Changes to an antibody Fv against a Streptosporangiaceae peptidoglycan-binding protein

The target is a peptidoglycan-binding domain-containing protein from Streptosporangiaceae, and the sequence used here may be a single domain of it. The site comprises two alanine-bearing helical stretches, the loop that follows the first of them, and the lysine-rich end of the chain.

Target sequence: MKAGAPRPGGGTSPATGGQVPAFPGRLLKYPPITRGDDVRRWQKQAKALGYQLNVDGAYGPASRAVCRKIQRAAGLGDDGIVGKLTWRATFAAKPK

Starting antibody Fv: VH: QVQLVQSGAEVRKPGASVKVSCKASGDSFNDYAYSWVRQAPGQGLEWMGGIVPLLNLANYAQAFQGRVTITANESTSTAYMELSSLRSEDTAIYYCARRDLGRREFDYWGAGTLVTVSS VL: DIQMTQSPSTLSASIGDRVTITCRASEGIDNYLAWYQQKPGKAPKLLIYKASSLQSGAPSRFSGSGSGTDFTLTISSLQPDDFATYYCQQGYGLAKTFGGGTKLEIK

Predicted complex (target, then binder):
Amino acid sequence: MKAGAPRPGGGTSPATGGQVPAFPGRLLKYPPITRGDDVRRWQKQAKALGYQLNVDGAYGPASRAVCRKIQRAAGLGDDGIVGKLTWRATFAAKPK
Amino acid sequence: QVQLVQSGAEVRKPGASVKVSCKASGDSFNDYAYSWVRQAPGQGLEWMGGIVPLLNLANYAQAFQGRVTITANESTSTAYMELSSLRSEDTAIYYCARRDLGRREFDYWGAGTLVTVSS
Amino acid sequence: DIQMTQSPSTLSASIGDRVTITCRASEGIDNYLAWYQQKPGKAPKLLIYKASSLQSGAPSRFSGSGSGTDFTLTISSLQPDDFATYYCQQGYGLAKTFGGGTKLEIK
Repeated sequence: MKAGAPRPGGGTSPATGGQVPAFPGRLLKYPPITRGDDVRRWQKQAKALGYQLNVDGAYGPASRAVCRKIQRAAGLGDDGIVGKLTWRATFAAKPK
Repeated sequence: QVQLVQSGAEVRKPGASVKVSCKASGDSFNDYAYSWVRQAPGQGLEWMGGIVPLLNLANYAQAFQGRVTITANESTSTAYMELSSLRSEDTAIYYCARRDLGRREFDYWGAGTLVTVSS
Repeated sequence: DIQMTQSPSTLSASIGDRVTITCRASEGIDNYLAWYQQKPGKAPKLLIYKASSLQSGAPSRFSGSGSGTDFTLTISSLQPDDFATYYCQQGYGLAKTFGGGTKLEIK
């Protein structure tokens, strides 16, 4: 648990929509392909943001490429790995 | 060419709010991110927060969380910063600054907006 | 937020001197560091990005070095136009925080 505080990143901006889901505690990356419902959740959010991506629960080359685009837009390192910062940026972003 | 045109100087009393605008021209608005950086008299630069209009993603410095709101209007190519519960130490020049998506540095800056908070 | 510690806060030097300003990050920021020059009454102006890349239009006497946590801005031969305050800025995290500044005074 994060230092006993349940809230990510301190004070929230309630006007920004829904809450950021908790980071799953593992990196989503390729290679090798990371598989699971956490990947599917991330892919679904990326697709909602307008990126072309299949929501298949398999973090492959297409997922890595989309991750790098999101990272660049958010001003983060673009290693193509969904860590805590990339997860937060992806879910704090809002579909238009 | 590229311009960031900021709204004019503001005077406010303590406890009030102020909203400053930054109109971008010369390039496509959604290809960039916009930040607000303030500078109190004789002091250094302080990053307050920024917005990525393409992602509708706002992020704030910890010191301003809860008091600052940064928004963007894509149709007018304008970014906004609103600071609430003003105090005398909020007297500062407020700059807007732009970065390319994929970059981290601010290559273009507005001329600044003086906000004076006095009783 | 990543904190940037800049030193010295004030530096006096003569025209022609080699000048060094340092910046330290509270955690590793790879090479995502920029340097800005600010003259009184003006907005800051980008000089260096990615720790060592010179911005178009910036004089070649400015150079940057470092990676990780420790960074340096160097002016190889100080000119009268270099009187200004200099700031570093990290771009690694979502917050893009600045150092406290170095005021360069020309003797």

All structures and effects on binding come from a structure prediction model, so they are presumably reasonable estimates, but none is a measurement. Numbering is sequential along each chain and follows no antibody scheme.

In the starting design, heavy V52, L55 and L57 of CDR-H2 cover a nonpolar patch formed by target Y51, A73, A74, A89, A92 and A93. Heavy R99, G102 and R104 of CDR-H3, along with light K96 of CDR-L3, form hydrogen bonds to the target backbone from R72 to L76. Each variant is built on and compared with the current lead, which is initially this design.

1. Heavy N56→R raises predicted affinity sharply. The asparagine in CDR-H2 rests against target K94. The arginine keeps that contact, adds a hydrogen bond to the K94 backbone and reaches target K96. The pose shifts, and target K96 gives up its hydrogen bond with the heavy P53 backbone and its salt bridge with heavy E74. Although arginine and lysine carry the same charge, the longer side chain probably helps by lying along the lysines' hydrocarbon stems while offering its polar tip to the backbone. This variant becomes the current lead.

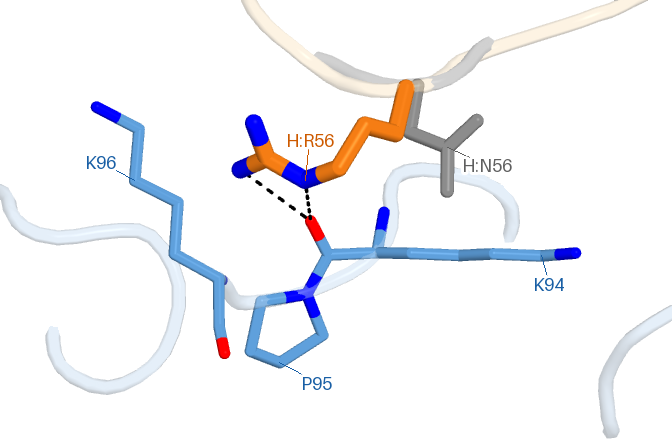
Heavy N56→R beside target K94, P95 and K96, with the old side chain in gray, the new one in orange and target residues in blue. The close-ups each come from a single predicted structure, whose polar contacts are dashed; the discussion ignores those that don't recur across predictions.

2. With heavy R99→L/L101→Y, both in CDR-H3, the Fv is less likely to bind, by the model. Heavy R99 hydrogen-bonds to the backbone of target A73 and A74, whereas leucine has no side-chain donor and only grazes target G75. At heavy 101, contact moves from target A73 to R72. The pose shifts, and the backbone bond between heavy G102 and target R72 disappears. The lost hydrogen bonds are a plausible cause, though the two changes cannot be separated. Neither is kept.

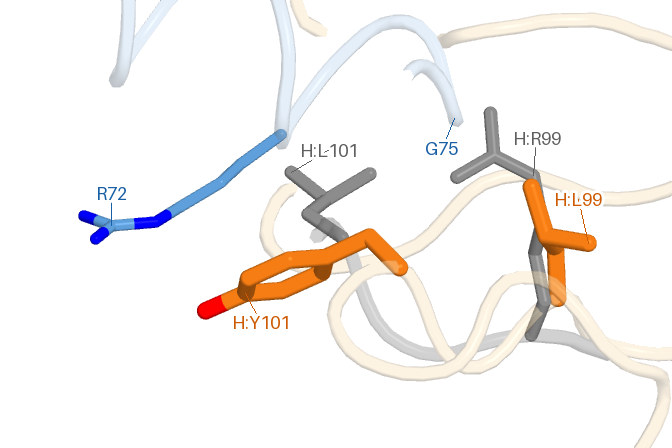
Heavy R99→L/L101→Y near target R72 and G75, with the old binder superposed on the new pose.

3. Heavy L57→F/light L94→H lowers predicted affinity steeply. In the current lead, heavy L57 lies against target A89, A92 and A93, and light L94 in CDR-L3 meets target L76. The model cannot place the variant reliably, so its contacts are unknown. A bulky ring on the alanines or a more polar residue beside the target leucine could each disturb the nonpolar fit. The current lead stands.

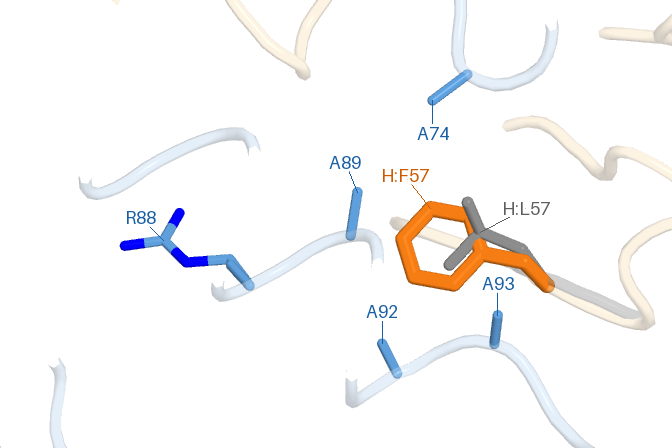
Heavy L57→F near target A74, R88, A89, A92 and A93, with the variant superposed on the earlier pose.

4. For heavy V52→L, predicted affinity falls by a wide margin. Both valine and leucine at this CDR-H2 position contact target A73. The difference appears at nearby heavy L55, which leaves target Y51 and picks up A93. The added bulk may displace that neighbor, which would explain why so conservative a change is costly. Valine is retained.

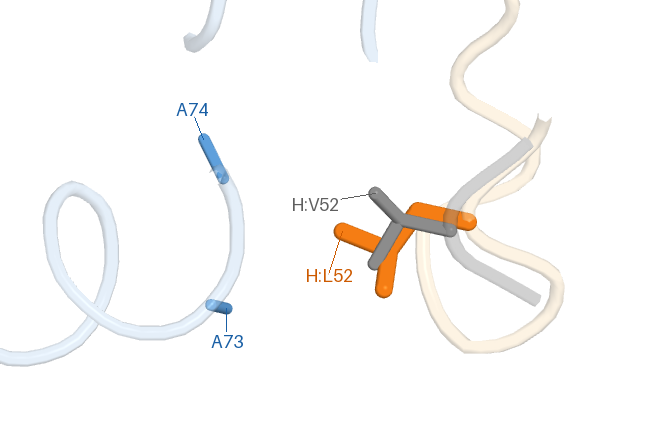
Heavy V52→L beside target A73 and A74.

5. Heavy A58→I/light G91→S makes the Fv more likely to bind, by the model. Heavy 58 in CDR-H2 has no consistent contact with the target before or after, and light 91 in CDR-L3 only brushes target G75 in either form. The backbone bond from heavy G102 to target R72 is lost. These contacts do not explain the gain, and neither change can be credited alone. Both pass into the current lead.

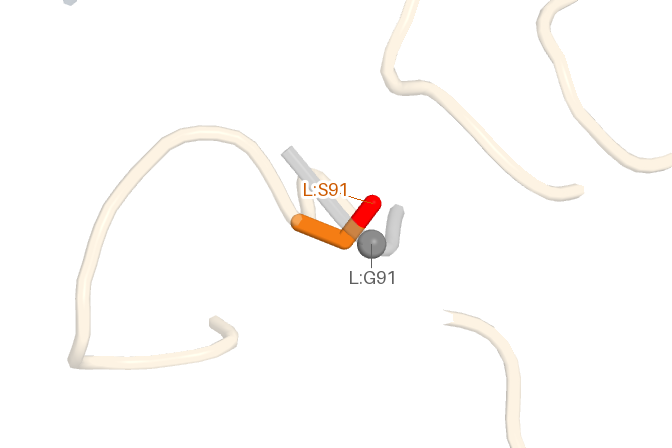
Light G91→S, with no target residue near enough to be drawn.

6. Heavy L55→Y brings a large fall in predicted affinity. This CDR-H2 leucine sits against target Y51 and A73, and its backbone pairs with that of target K94. Tyrosine instead contacts target I70, A73, A89 and A93, without the backbone bond. In the shifted pose, heavy L57 loses target A92 and A93, while light Y32 trades contact with target G77 for a hydrogen bond to D78. The ring appears too large to fit without unseating the rest of CDR-H2. The change is discarded.

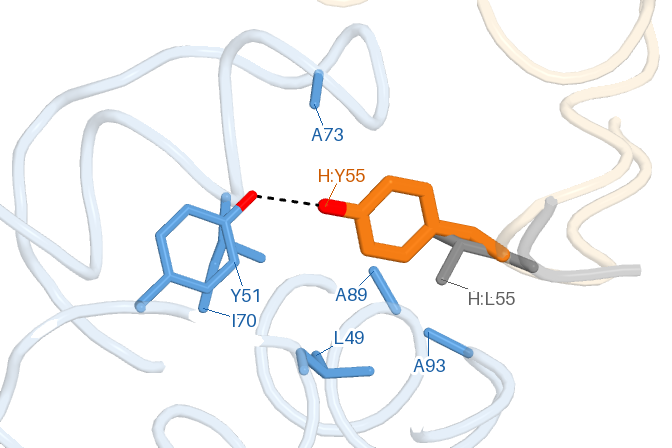
Heavy L55→Y among target L49, Y51, I70, A73, A89 and A93, with the old binder superposed on the new pose.

7. With heavy D31→N/light G93→D, predicted affinity rises. Heavy 31 in CDR-H1 makes no lasting target contact as either residue. Light G93 in CDR-L3 only skims target G75, L76 and L85, but the aspartate forms a salt bridge with target R88. The backbone bond between heavy G102 and target R72 also returns. The new charge pair is the likeliest explanation, although no variant isolates it. Both changes join the current lead.

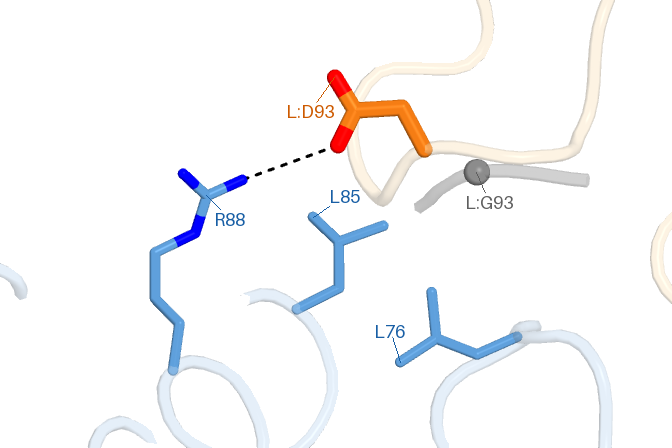
Light G93→D with target L76, L85 and R88.

8. Heavy R99→H leaves the Fv much less likely to bind, by the model. The arginine's hydrogen bonds to the backbone of target A73 and A74 give way to a marginal contact with G75. Heavy L55 moves from target Y51 to A93, and heavy G102 loses its bond to target R72, although heavy R104 gains one to the target G75 backbone. Target A73 and A74 lie at the end of a helix, where exposed carbonyls suit a positively charged donor. Histidine, shorter and mostly neutral, probably cannot fill that role. The arginine stays.

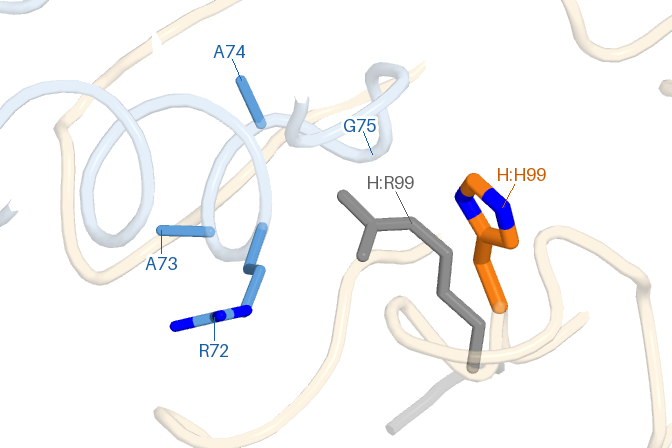
Heavy R99→H beside target R72, A73, A74 and G75.

9. After heavy I58→M/light K96→L, predicted affinity falls sharply. Heavy I58 has only a glancing contact with target T16, and methionine makes no consistent one. Light K96 donates a hydrogen bond to the target G75 backbone, whereas leucine does not engage the target, and the pose shifts. Losing the lysine's bond seems the more serious effect, but a contribution from heavy 58 cannot be excluded. The current lead is unchanged.

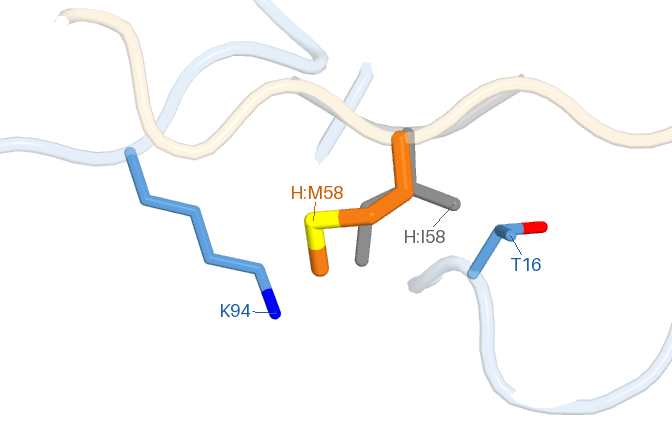
Heavy I58→M with target T16 and K94.

10. Heavy Y34→F/R99→N greatly reduces predicted affinity. Heavy 34 in CDR-H1 has no stable target contact with or without its hydroxyl. Asparagine at heavy 99 fails to replace the arginine's bonds to target A73 and A74. As the pose shifts, heavy L55 loses target Y51, light L94 loses target A89, and light K96 loses its bond to target G75. The effect of heavy Y34→F is unresolved, but the result agrees with variants 2 and 8 in suggesting that heavy 99 needs arginine's reach and charge. Neither change is carried forward.

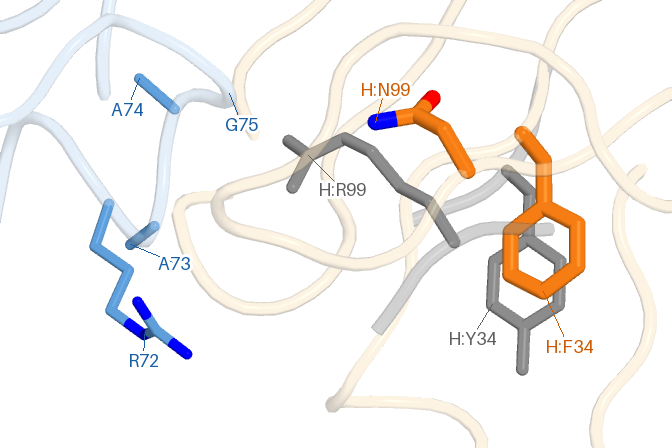
Heavy Y34→F/R99→N with target R72, A73, A74 and G75.

11. With heavy L55→G/L101→F, binding is far less likely, by the model. In the current lead, both leucines touch target A73, and heavy L55 also meets target Y51 and the K94 backbone. No dependable pose emerges for the variant. Glycine removes the side chain that covers the nonpolar patch and may loosen CDR-H2, while phenylalanine may crowd target A73. Both leucines are retained.

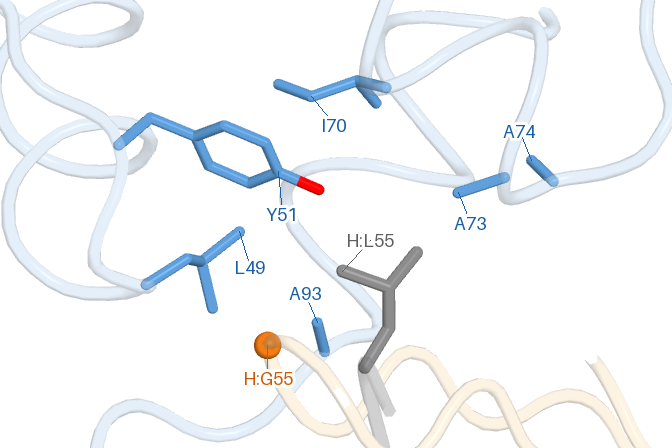
Heavy L55→G among target L49, Y51, I70, A73, A74 and A93.

12. Heavy R103→G causes a steep fall in predicted affinity. This CDR-H3 arginine only grazes target G75, and the glycine only grazes target A73, yet the Fv adopts a different pose. Such faint contacts do not account for the loss. One possibility is that a second glycine next to heavy G102 makes the loop too flexible to hold its contacting residues in place. The change is dropped.

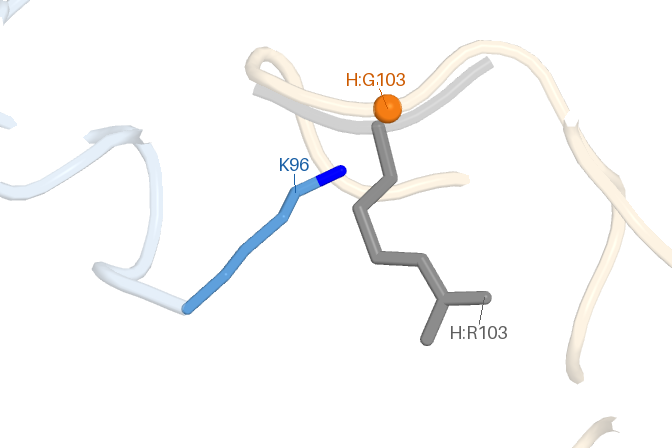
Heavy R103→G and target K96, with the old binder superposed on the new pose.

13. For heavy L57→F/G102→R, predicted affinity is much lower. Phenylalanine keeps the leucine's contacts with target A74, A89 and A92 but loses A93. Arginine at heavy 102 scarcely meets target R72 and lacks the glycine's backbone bond to it. In the shifted pose, heavy R99, heavy L101 and light Y32 gain hydrogen bonds to the backbone of target R72, A73 and D78, respectively. However, heavy L55 loses target Y51, heavy R56 loses target K96, and heavy R99 loses its bond to target A74. Extra bulk at either position may force a rearrangement that the new bonds cannot repay. The current lead stands.

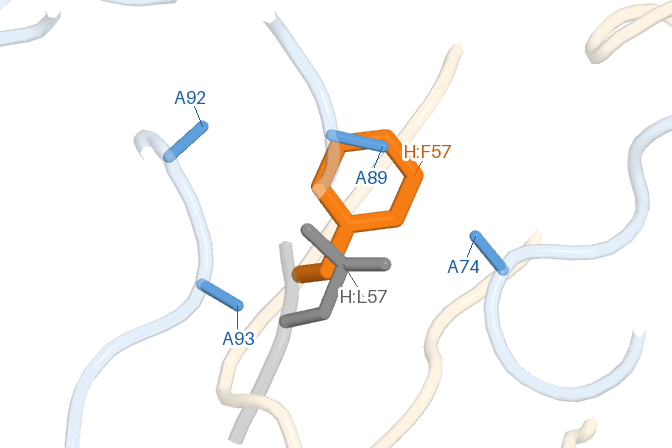
Heavy L57→F against target A74, A89, A92 and A93.

14. Heavy V52→D/L55→Q makes the Fv far less likely to bind, by the model. In the current lead, heavy V52 lightly touches target A73 and A74, while heavy L55 rests on target Y51 and A73 and bonds to the K94 backbone. The variant's placement is too uncertain to assign contacts. Burying a charge and an amide against this largely nonpolar surface would probably strip them of water with little compensation, though their separate effects are unknown. Neither change is kept.

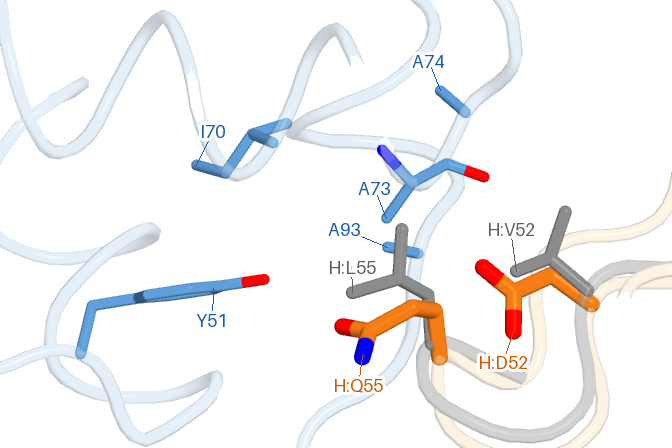
Heavy V52→D/L55→Q near target Y51, I70, A73, A74 and A93, with the variant superposed on the earlier pose.

15. With heavy L57→I/R104→P, predicted affinity falls greatly. The pose is different: isoleucine at heavy 57 contacts target L76 in place of A74, A89, A92 and A93, and proline at heavy 104 loses the arginine's contacts with target G75 and L76. Isoleucine branches closer to the backbone and may fit the alanines poorly, while proline may reshape CDR-H3. Either could be responsible, and both are discarded.

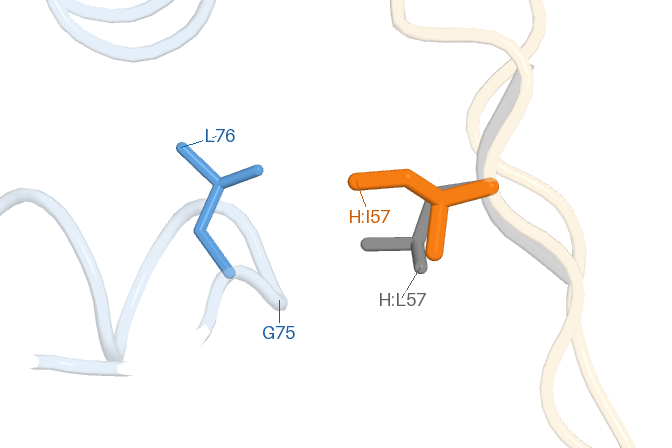
Heavy L57→I near target G75 and L76, with the old binder superposed on the new pose.

The best design overall is variant 7, which carries heavy D31→N/N56→R/A58→I and light G91→S/G93→D. Its predicted affinity is far above that of the starting design, and its interface is modelled with confidence.

Final sequence: VH: QVQLVQSGAEVRKPGASVKVSCKASGDSFNNYAYSWVRQAPGQGLEWMGGIVPLLRLINYAQAFQGRVTITANESTSTAYMELSSLRSEDTAIYYCARRDLGRREFDYWGAGTLVTVSS VL: DIQMTQSPSTLSASIGDRVTITCRASEGIDNYLAWYQQKPGKAPKLLIYKASSLQSGAPSRFSGSGSGTDFTLTISSLQPDDFATYYCQQSYDLAKTFGGGTKLEIK

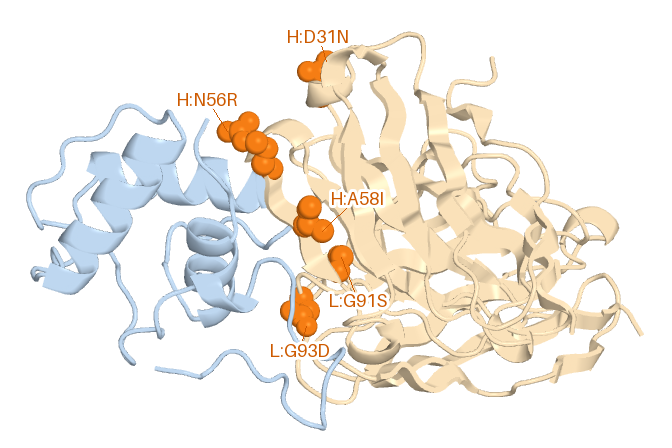
The whole final complex, with the target in pale blue, the binder in pale orange and the side chains that differ from the start as orange spheres.

Against this target, the predictions favor aliphatic side chains of closely matched size on the nonpolar surface. Heavy L55 covers target Y51 and A73, heavy L57 covers target A74, A89, A92 and A93, and heavy 52 does best as valine. Heavy L101 on target A73 and light L94 on target A74, L76 and A89 extend this layer. The evidence is clearest for heavy 52 and 55, since the other positions change only in pairs.

Around that surface, the predictions favor long, positively charged side chains: heavy R99 at the backbone of target A73 and A74, heavy R56 along target K94 and K96, and heavy R103 despite its minimal contact. Paired changes give weaker support to light K96 at the target G75 backbone, heavy R104 over target G75 and L76, glycine at heavy 102, and an aspartate at light 93 opposite target R88.

The predictions disfavor aromatic or polar replacements on the nonpolar patch, shorter side chains at heavy 99, and new glycine or proline residues at heavy 103 and 104. Parting heavy L55 from target Y51 repeatedly accompanies large falls in predicted affinity, even when new contacts form elsewhere.